Cas2 is a bacterial CRISPR-associated endoribonuclease, best known for helping Cas1 store fragments of foreign DNA. The site considered here is a face of its beta sheet and the neighboring loops, and the binder is a helical miniprotein of 90 residues.

Target sequence: MLVIITYDVNVTSQGGARRLRKVSKACQNYGQRVQNSVFECVLDSTQLKQLKIQLTEIIDQDKDSLRFYNLGKNYKTKVDHIGVNNSYDIDEPLIF

Starting binder: SFEREVRREAEEFAERVERELGDRKFARLIYKIIMAAYEDGFTEHEYELALEAAADLNRSAARRNGKGRELFRLFRRIMERLYEKALRLS

Predicted starting complex, target first:
């Protein structure tokens, strides 16, 4: 199952760079780093649950945001989120 | 066939992404996003998922060189065209 993981973290904040390194290391057990804080993973549902637990322990849920885009056929939940809910408008200039 | 059309559009756009951003891994991920939408039937849900994923990915790229905004607008137009065709074929 193909899963895209995006991690929103301020690497200049205290601990941010360390958390990104730990998230990256955990994600790369199942895939590759595509961009600084974007990971492409191939894993089954059990591995995904285990990874989510591991990442939850790494991130600062009060400051950081994780998103999981489940692109696998027949996966029930297509988008999951952990941490702060940074809602965004896809038409907002800052996102473009 | 529609499959060939989707693959052609995905390949051409991914090649443009690689050329403009110099990032082969990112370009191949964009290709996979488009093809996954097709493989899942190109429903409204799959169309919206692809846009949401691409918008999130583009957020990081856009802050670095500005080209991400233009590429996302093109991606959105391509996906809209493919989705509209999928609706006509359904």
């Amino acid at each position: 199952m193909l899963v895209i993981i995006t991690y929103d973290v301020n690497v200049t904040s205290q601990g941010g760079a360390r958390r990104l390194r730990k998230v990256s290391k955990a994600c790369q057990n199942y895939g590759q780093r595509v961009q600084n804080s974007v990971f492409e993973c191939v894993l089954d549902s059990t591995q995904l649950k285990q990874l989510k637990i591991q990442l939850t322990e790494i991130i600062d849920q009060d400051k950081d945001s994780l998103r999981f885009y489940n692109l696998g056929k027949n996966y029930k939940t297509k988008v999951d989120h952990i941490g702060v809910n940074n809602s965004y408008d896809i038409d907002e200039p800052l996102i473009f | 066939s529609f499959e060939r059309e989707v693959r052609r559009e995905a390949e051409e756009f991914a090649e443009r992404v690689e050329r403009e951003l110099g990032d082969r891994k990112f370009a191949r991920l964009i290709y996979k996003i488009i093809m996954a939408a097709y493989e899942d039937g190109f429903t409204e849900h799959e169309y919206e998922l692809a846009l949401e994923a691409a918008a999130d990915l583009n957020r990081s790229a856009a802050r670095r060189n500005g080209k991400g905004r233009e590429l996302f607008r093109l991606f959105r137009r391509i996906m809209e065209r493919l989705y509209e065709k999928a609706l006509r074929l359904s």

At the outset, the binder's second helix lies across target Ile4, Val34 and Glu40, while its third runs past target Thr6, Tyr69 and Lys78. Each round makes one or two swaps in the template, meaning the best design so far. All structures are computed, so every effect on binding is a prediction, not a measurement.

## Round 1: Asn58

Binder Asn58, on the third helix, grazes target Phe96. What happens with phenylalanine in place of Asn58?

Result: The design is more likely to bind, by the model, and becomes the template. Phe58 still only grazes Phe96. Binder Ala55 now meets target Tyr88, but salt bridges to target Lys78 and Asp8 disappear, so the contacts offer no clear explanation.

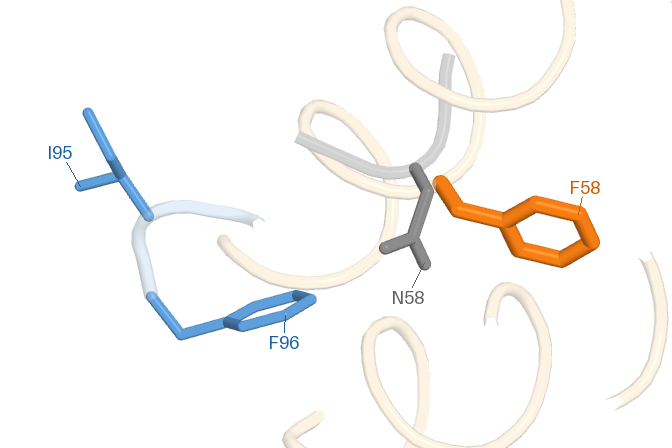
Phenylalanine in place of Asn58 near target Ile95 and Phe96, with the old side chain gray, the new one orange and target residues blue. The close-ups each come from a single predicted structure, whose polar contacts are dashed; the text counts only contacts that most of the models share.

## Round 2: Asp40 and Glu48

Binder Asp40 rests against the target loop at Gly72 and Lys73, and binder Glu48 pairs with target Lys78. How does threonine in place of each fare?

Result: Binding is far less likely in the model, which finds no reliable placement for the binder. Removing acids near target lysines may be the cost, though the swaps cannot be judged separately.

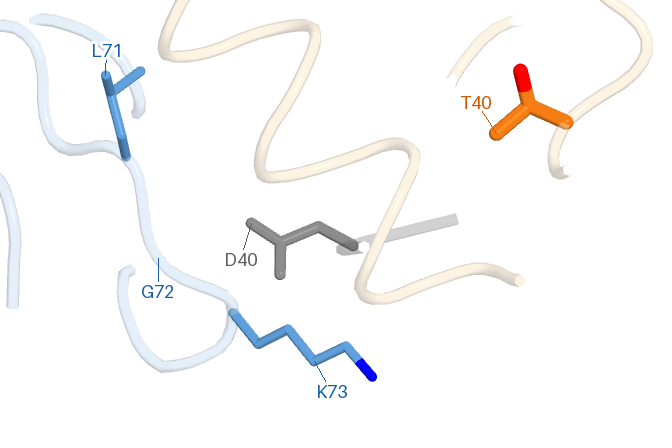
Threonine in place of Asp40, overlaid on the template's pose beside target Leu71, Gly72 and Lys73.

## Round 3: Glu52 and Ala62

Binder Glu52 leans on target Tyr69, and binder Ala62 on target Phe96. What about tyrosine in place of Glu52 and methionine in place of Ala62?

Result: The model rates this pair much less likely to bind. No dependable complex emerges, perhaps because one or both larger side chains crowd the interface.

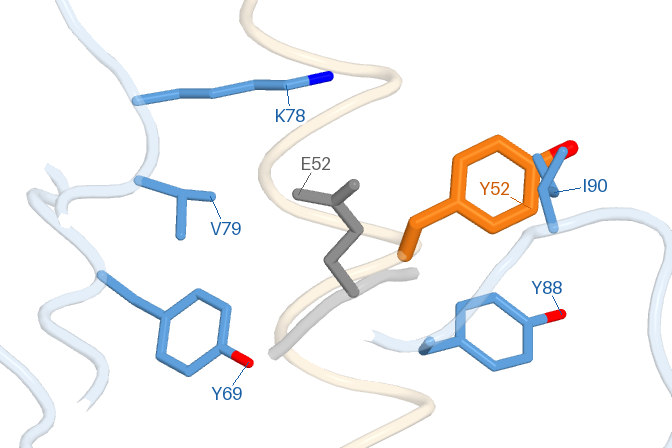
Tyrosine in place of Glu52, overlaid on the template's pose near target Tyr69, Val79 and Tyr88.

## Round 4: Asp40

Asparagine in place of Asp40 keeps the shape but removes the charge beside target Gly72 and Lys73. Does that matter?

Result: By the model, the variant is far less likely to bind, and its position is uncertain. This template may rely on a negative charge near the target's lysine-rich loop.

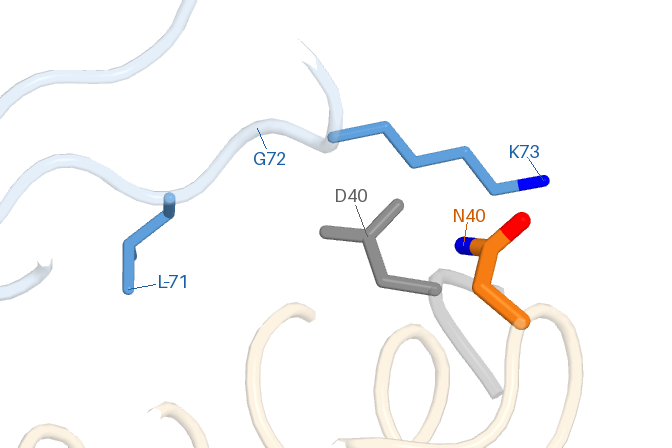
Asparagine in place of Asp40, superimposed on the template's pose by target Leu71, Gly72 and Lys73.

## Round 5: His45

Early in the third helix, binder His45 sits against target Lys78. What does glutamate in place of His45 do?

Result: Predicted binding becomes much less likely, with no convincing docked arrangement. An acid beside a lysine looks reasonable, so simple charge pairing does not explain this.

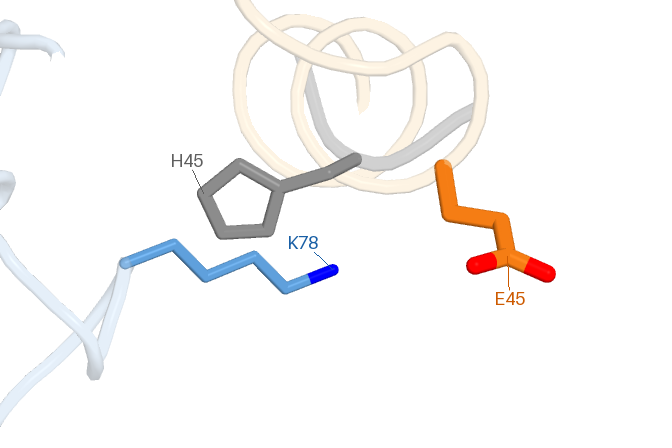
Glutamate in place of His45, overlaid on the template's pose next to target Lys78.

## Round 6: Leu29 and Arg76

Binder Leu29 nestles among target Ile4, Val34 and Glu40, while Arg76, on the fourth helix, brushes target Tyr88 and Ile90. What follows from phenylalanine in place of Leu29 and tyrosine in place of Arg76?

Result: The design is far less likely to bind, according to the model, which cannot place it reliably. A ring may be too bulky for the leucine's space, although Tyr76 could also contribute.

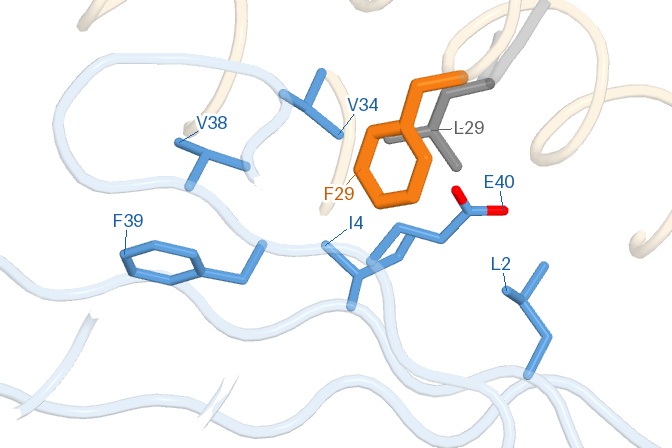
Phenylalanine in place of Leu29, with target Ile4, Val34, Val38 and Glu40.

## Round 7: Arg64 and Gly68

Binder Arg64 has no lasting target contact, and binder Gly68 just reaches target Leu94 and Phe96. How about tyrosine in place of Arg64 with glutamine in place of Gly68?

Result: The model makes binding much less likely and gives no trustworthy pose. Such sparse contacts explain little, though the swaps might disturb the turn between the third and fourth helices.

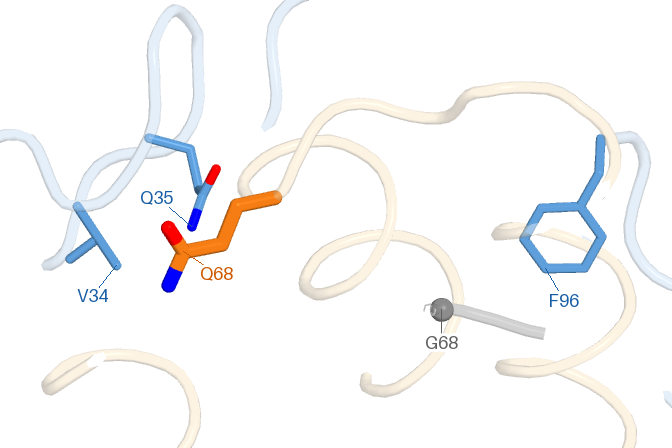
Glutamine in place of Gly68, superimposed on the template's pose with target Val34, Gln35 and Phe96.

## Round 8: Asp40 and Ala53

Binder Asp40 touches target Gly72 and Lys73, and binder Ala53 lies against target Tyr69. What comes of asparagine in place of Asp40 plus valine in place of Ala53?

Result: This variant is far less likely to bind and has no settled position in the model. Asn40 alone does the same, so we learn only that valine fails to rescue it.

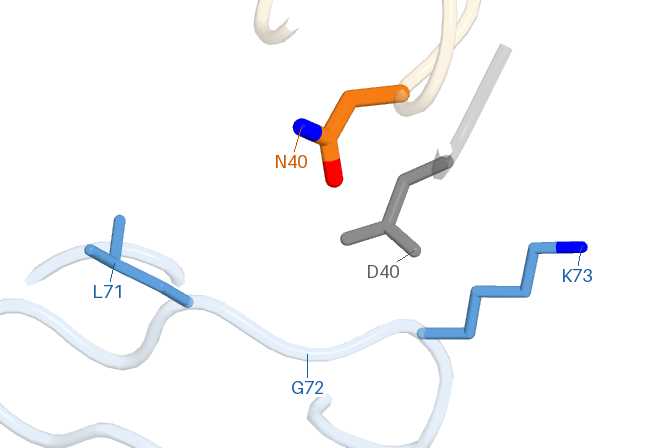
Asparagine in place of Asp40, with the variant overlaid on the template's pose near target Leu71, Gly72 and Lys73.

## Round 9: His45 and Ser60

Binder His45 contacts target Lys78, while Ser60, farther along the same helix, skims target Gln35 and Val38. What happens with glutamate in place of His45 and arginine in place of Ser60?

Result: The pair is far more likely to bind, by the model, and both swaps enter the template. Arg60 lies against target Thr6, hydrogen-bonds to it and forms a salt bridge with target Asp8. Glu45 hydrogen-bonds to target Thr77, and binder Arg59 pairs with target Glu92, although some packing on the target's tail is lost. Since Glu45 alone fares poorly, arginine appears to drive the gain, probably by reaching an acid that serine cannot.

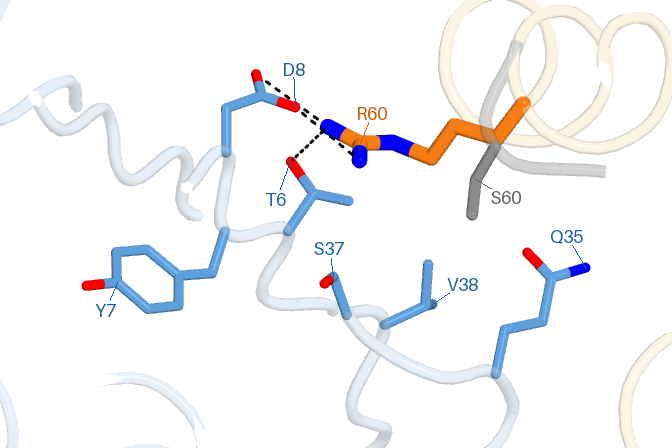
Arginine in place of Ser60, with target Thr6, Asp8, Gln35 and Val38.

## Round 10: Glu52 and Arg60

Binder Glu52 rests on target Tyr69, and Arg60 engages target Thr6 and Asp8. What is the effect of aspartate in place of Glu52 and isoleucine in place of Arg60?

Result: Binding is less likely, the model says. The shorter Asp52 hardly reaches Tyr69, and Ile60 packs against target Thr6 and Val38 but cannot form a hydrogen bond or salt bridge. Either loss could account for the drop.

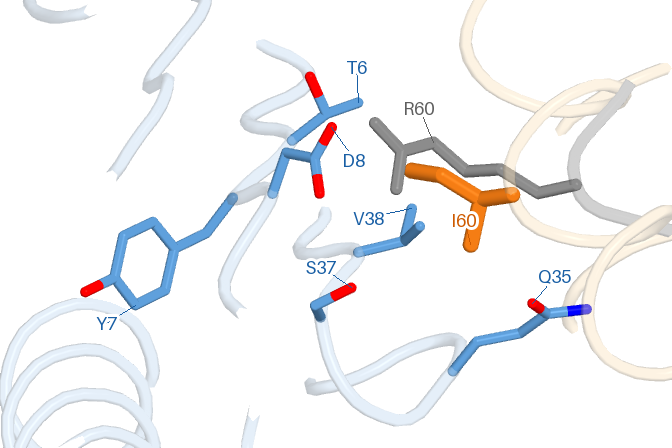
Isoleucine in place of Arg60, near target Thr6, Asp8 and Val38.

## Round 11: Glu52 and Arg64

Binder Glu52 contacts target Tyr69, and binder Arg64 now grazes target Gln35. How do phenylalanine in place of Glu52 and serine in place of Arg64 fare?

Result: The model finds the design much less likely to bind and cannot dock it with confidence. Together with round 3, this suggests that rings fit poorly at position 52, though neither round isolates that swap.

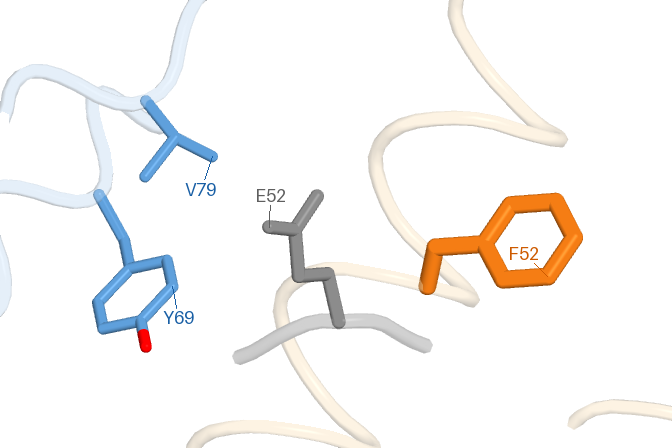
Phenylalanine in place of Glu52, overlaid on the template's pose by target Tyr69 and Val79.

## Round 12: Phe26 and Glu52

On the second helix, binder Phe26 covers target Val34 and Gln35, while Glu52 meets target Tyr69. What about leucine in place of Phe26 and lysine in place of Glu52?

Result: Modeled binding is far less likely. Both new side chains make only glancing contact, and the binder shifts, its Lys25 leaving target Gln32 for the backbone of target Arg33. Looser packing on both helices is a plausible cause.

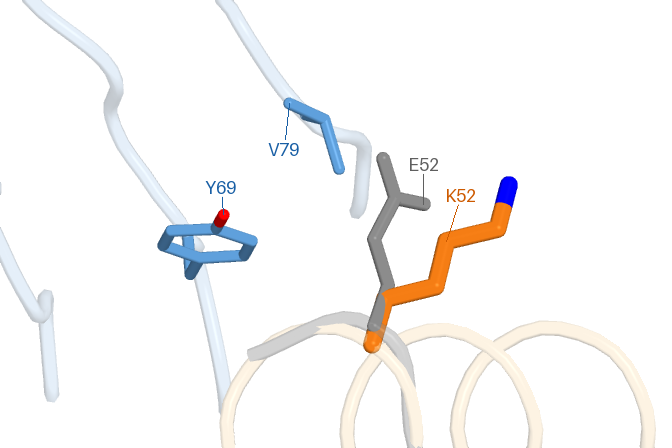
Lysine in place of Glu52, beside target Tyr69 and Val79.

## Round 13: Arg60

Binder Arg60 interacts with both Thr6 and Asp8 of the target. What changes with lysine in place of Arg60?

Result: The variant is less likely to bind, by the model. Lys60 keeps the Asp8 salt bridge and touches target Val38, but loses Thr6. Arginine's broader tip may serve both partners better in this template.

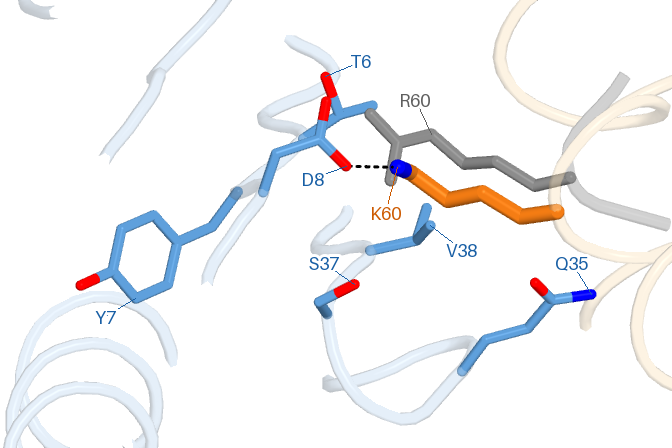
Lysine in place of Arg60, with target Thr6, Asp8 and Val38.

## Round 14: Ile33 and Arg69

Binder Ile33 sits against target Ile4 and Leu71, and binder Arg69 against target Ile95. What do methionine in place of Ile33 and tyrosine in place of Arg69 bring?

Result: The model finds binding about as likely as before, and the template stays. Met33 keeps Ile4 but not Leu71, and the new tyrosine makes no consistent contact, suggesting that the Ile95 contact is dispensable.

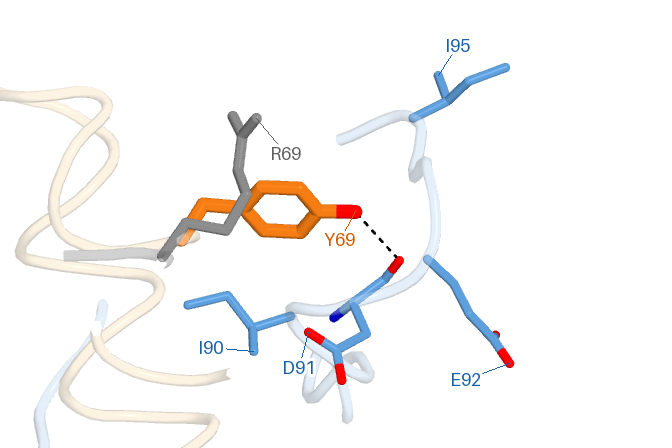
Tyrosine in place of binder Arg69, with target Ile90, Asp91, Glu92 and Ile95.

## Round 15: Leu29

Binder Leu29 fills the space among target Ile4, Val34 and Glu40. How does tyrosine in place of Leu29 do?

Result: It leaves the design far less likely to bind, with no credible pose in the model. This swap stands alone, strengthening the inference that the spot suits leucine better than a large ring.

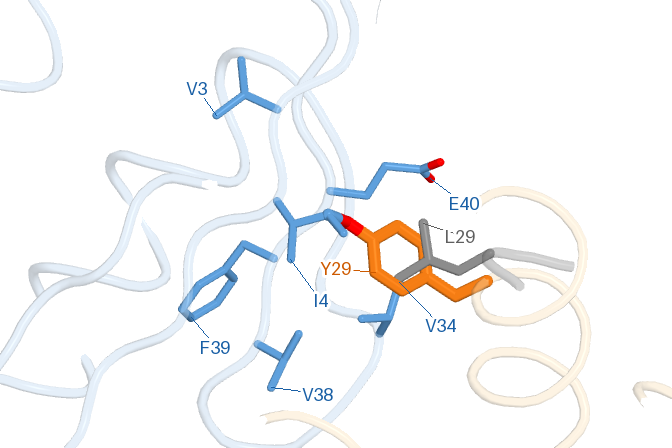
Tyrosine in place of Leu29, among target Ile4, Val34, Val38 and Glu40.

## Round 16: Asp23 and Phe26

The binder's loop residue Asp23 brushes target Val34 and Gln35, which Phe26 contacts more fully. What happens with tyrosine in place of Asp23 and leucine in place of Phe26?

Result: By the model, binding is less likely. Tyr23 settles against Gln35, but Leu26 scarcely reaches either target residue. As in round 12, leucine may be too small to replace the ring.

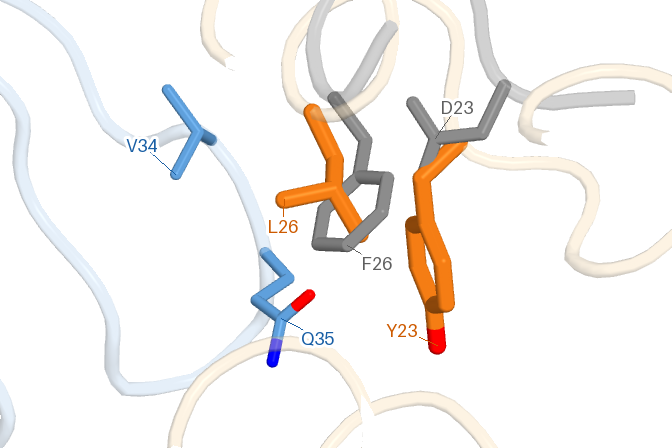
Tyrosine in place of Asp23 and leucine in place of Phe26, beside target Val34 and Gln35.

## Round 17: Asp40 and Arg60

Binder Asp40 touches target Gly72 and Lys73 and hydrogen-bonds to the latter's backbone, while Arg60 holds target Thr6 and Asp8. What comes of asparagine in place of Asp40 with lysine in place of Arg60?

Result: The combination is more likely to bind, by the model, and becomes the template. Asn40 hydrogen-bonds to the backbone of target Leu71, and binder Ala36 now touches that leucine too. Lys60 rests on Thr6 while pairing with Asp8, though binder Asp56 comes close to that like charge.

Each swap is a setback alone, Asn40 on an earlier template. A small adjustment in how the helices sit may let them work together.

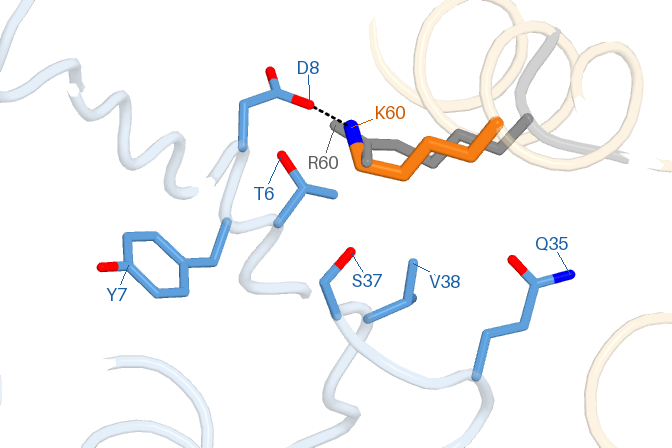
Lysine in place of Arg60, near target Thr6, Asp8 and Val38.

## Round 18: Lys60

Binder Lys60 reaches across target Thr6 to Asp8. What about threonine in place of Lys60?

Result: The model judges binding far less likely and yields no reliable complex. A short, neutral side chain presumably loses the Asp8 salt bridge and may leave the repulsion from binder Asp56 less shielded.

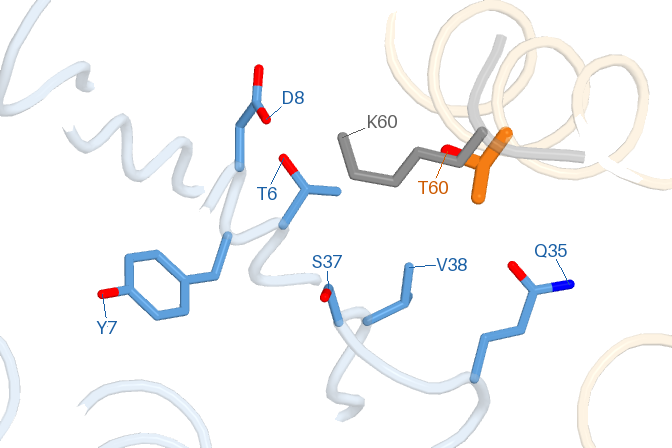
Threonine in place of Lys60, overlaid on the template's pose with target Thr6, Asp8 and Val38.

## What Cas2 wants from a binder

The round 17 design ranks highest and is predicted to be far more likely to bind than the start. It carries Asn40, Glu45, Phe58 and Lys60.

Final binder: SFEREVRREAEEFAERVERELGDRKFARLIYKIIMAAYENGFTEEEYELALEAAADLFRKAARRNGKGRELFRLFRRIMERLYEKALRLS

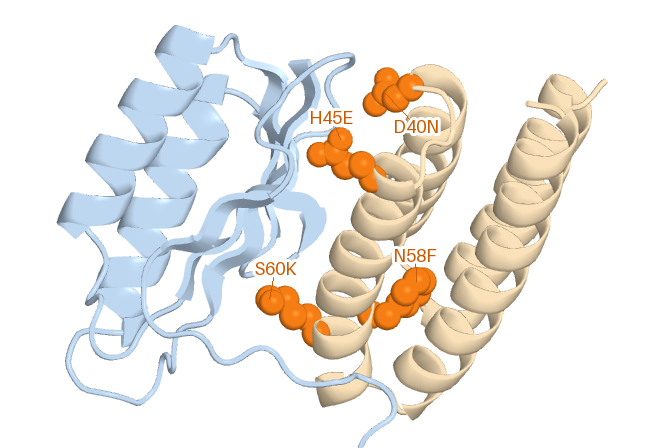
The final complex, with the target pale blue, the binder pale orange and side chains that differ from the start as orange spheres.

On the binder's second helix, the predictions favor fitted hydrophobic side chains over target Ile4 and Val34: phenylalanine at 26, leucine at 29, and isoleucine or perhaps methionine at 33. Binder Lys32 pairs with target Glu40 alongside them.

On the third helix, they favor a long, positive side chain at 60, reaching target Thr6 and Asp8, and glutamate at 52 against target Tyr69. Binder Asp56 hydrogen-bonds to target Thr6 and Tyr69, and binder Arg59 and Arg63 also pair with Asp8, though no swap tests these positions.

The predictions argue against a ring at 29 or a short, neutral residue at 60 and, from paired swaps only, against shrinking Phe26 or replacing Glu52. Asn40 and Glu45 appear in favored designs only with a positive residue at 60, so judge such swaps in combination.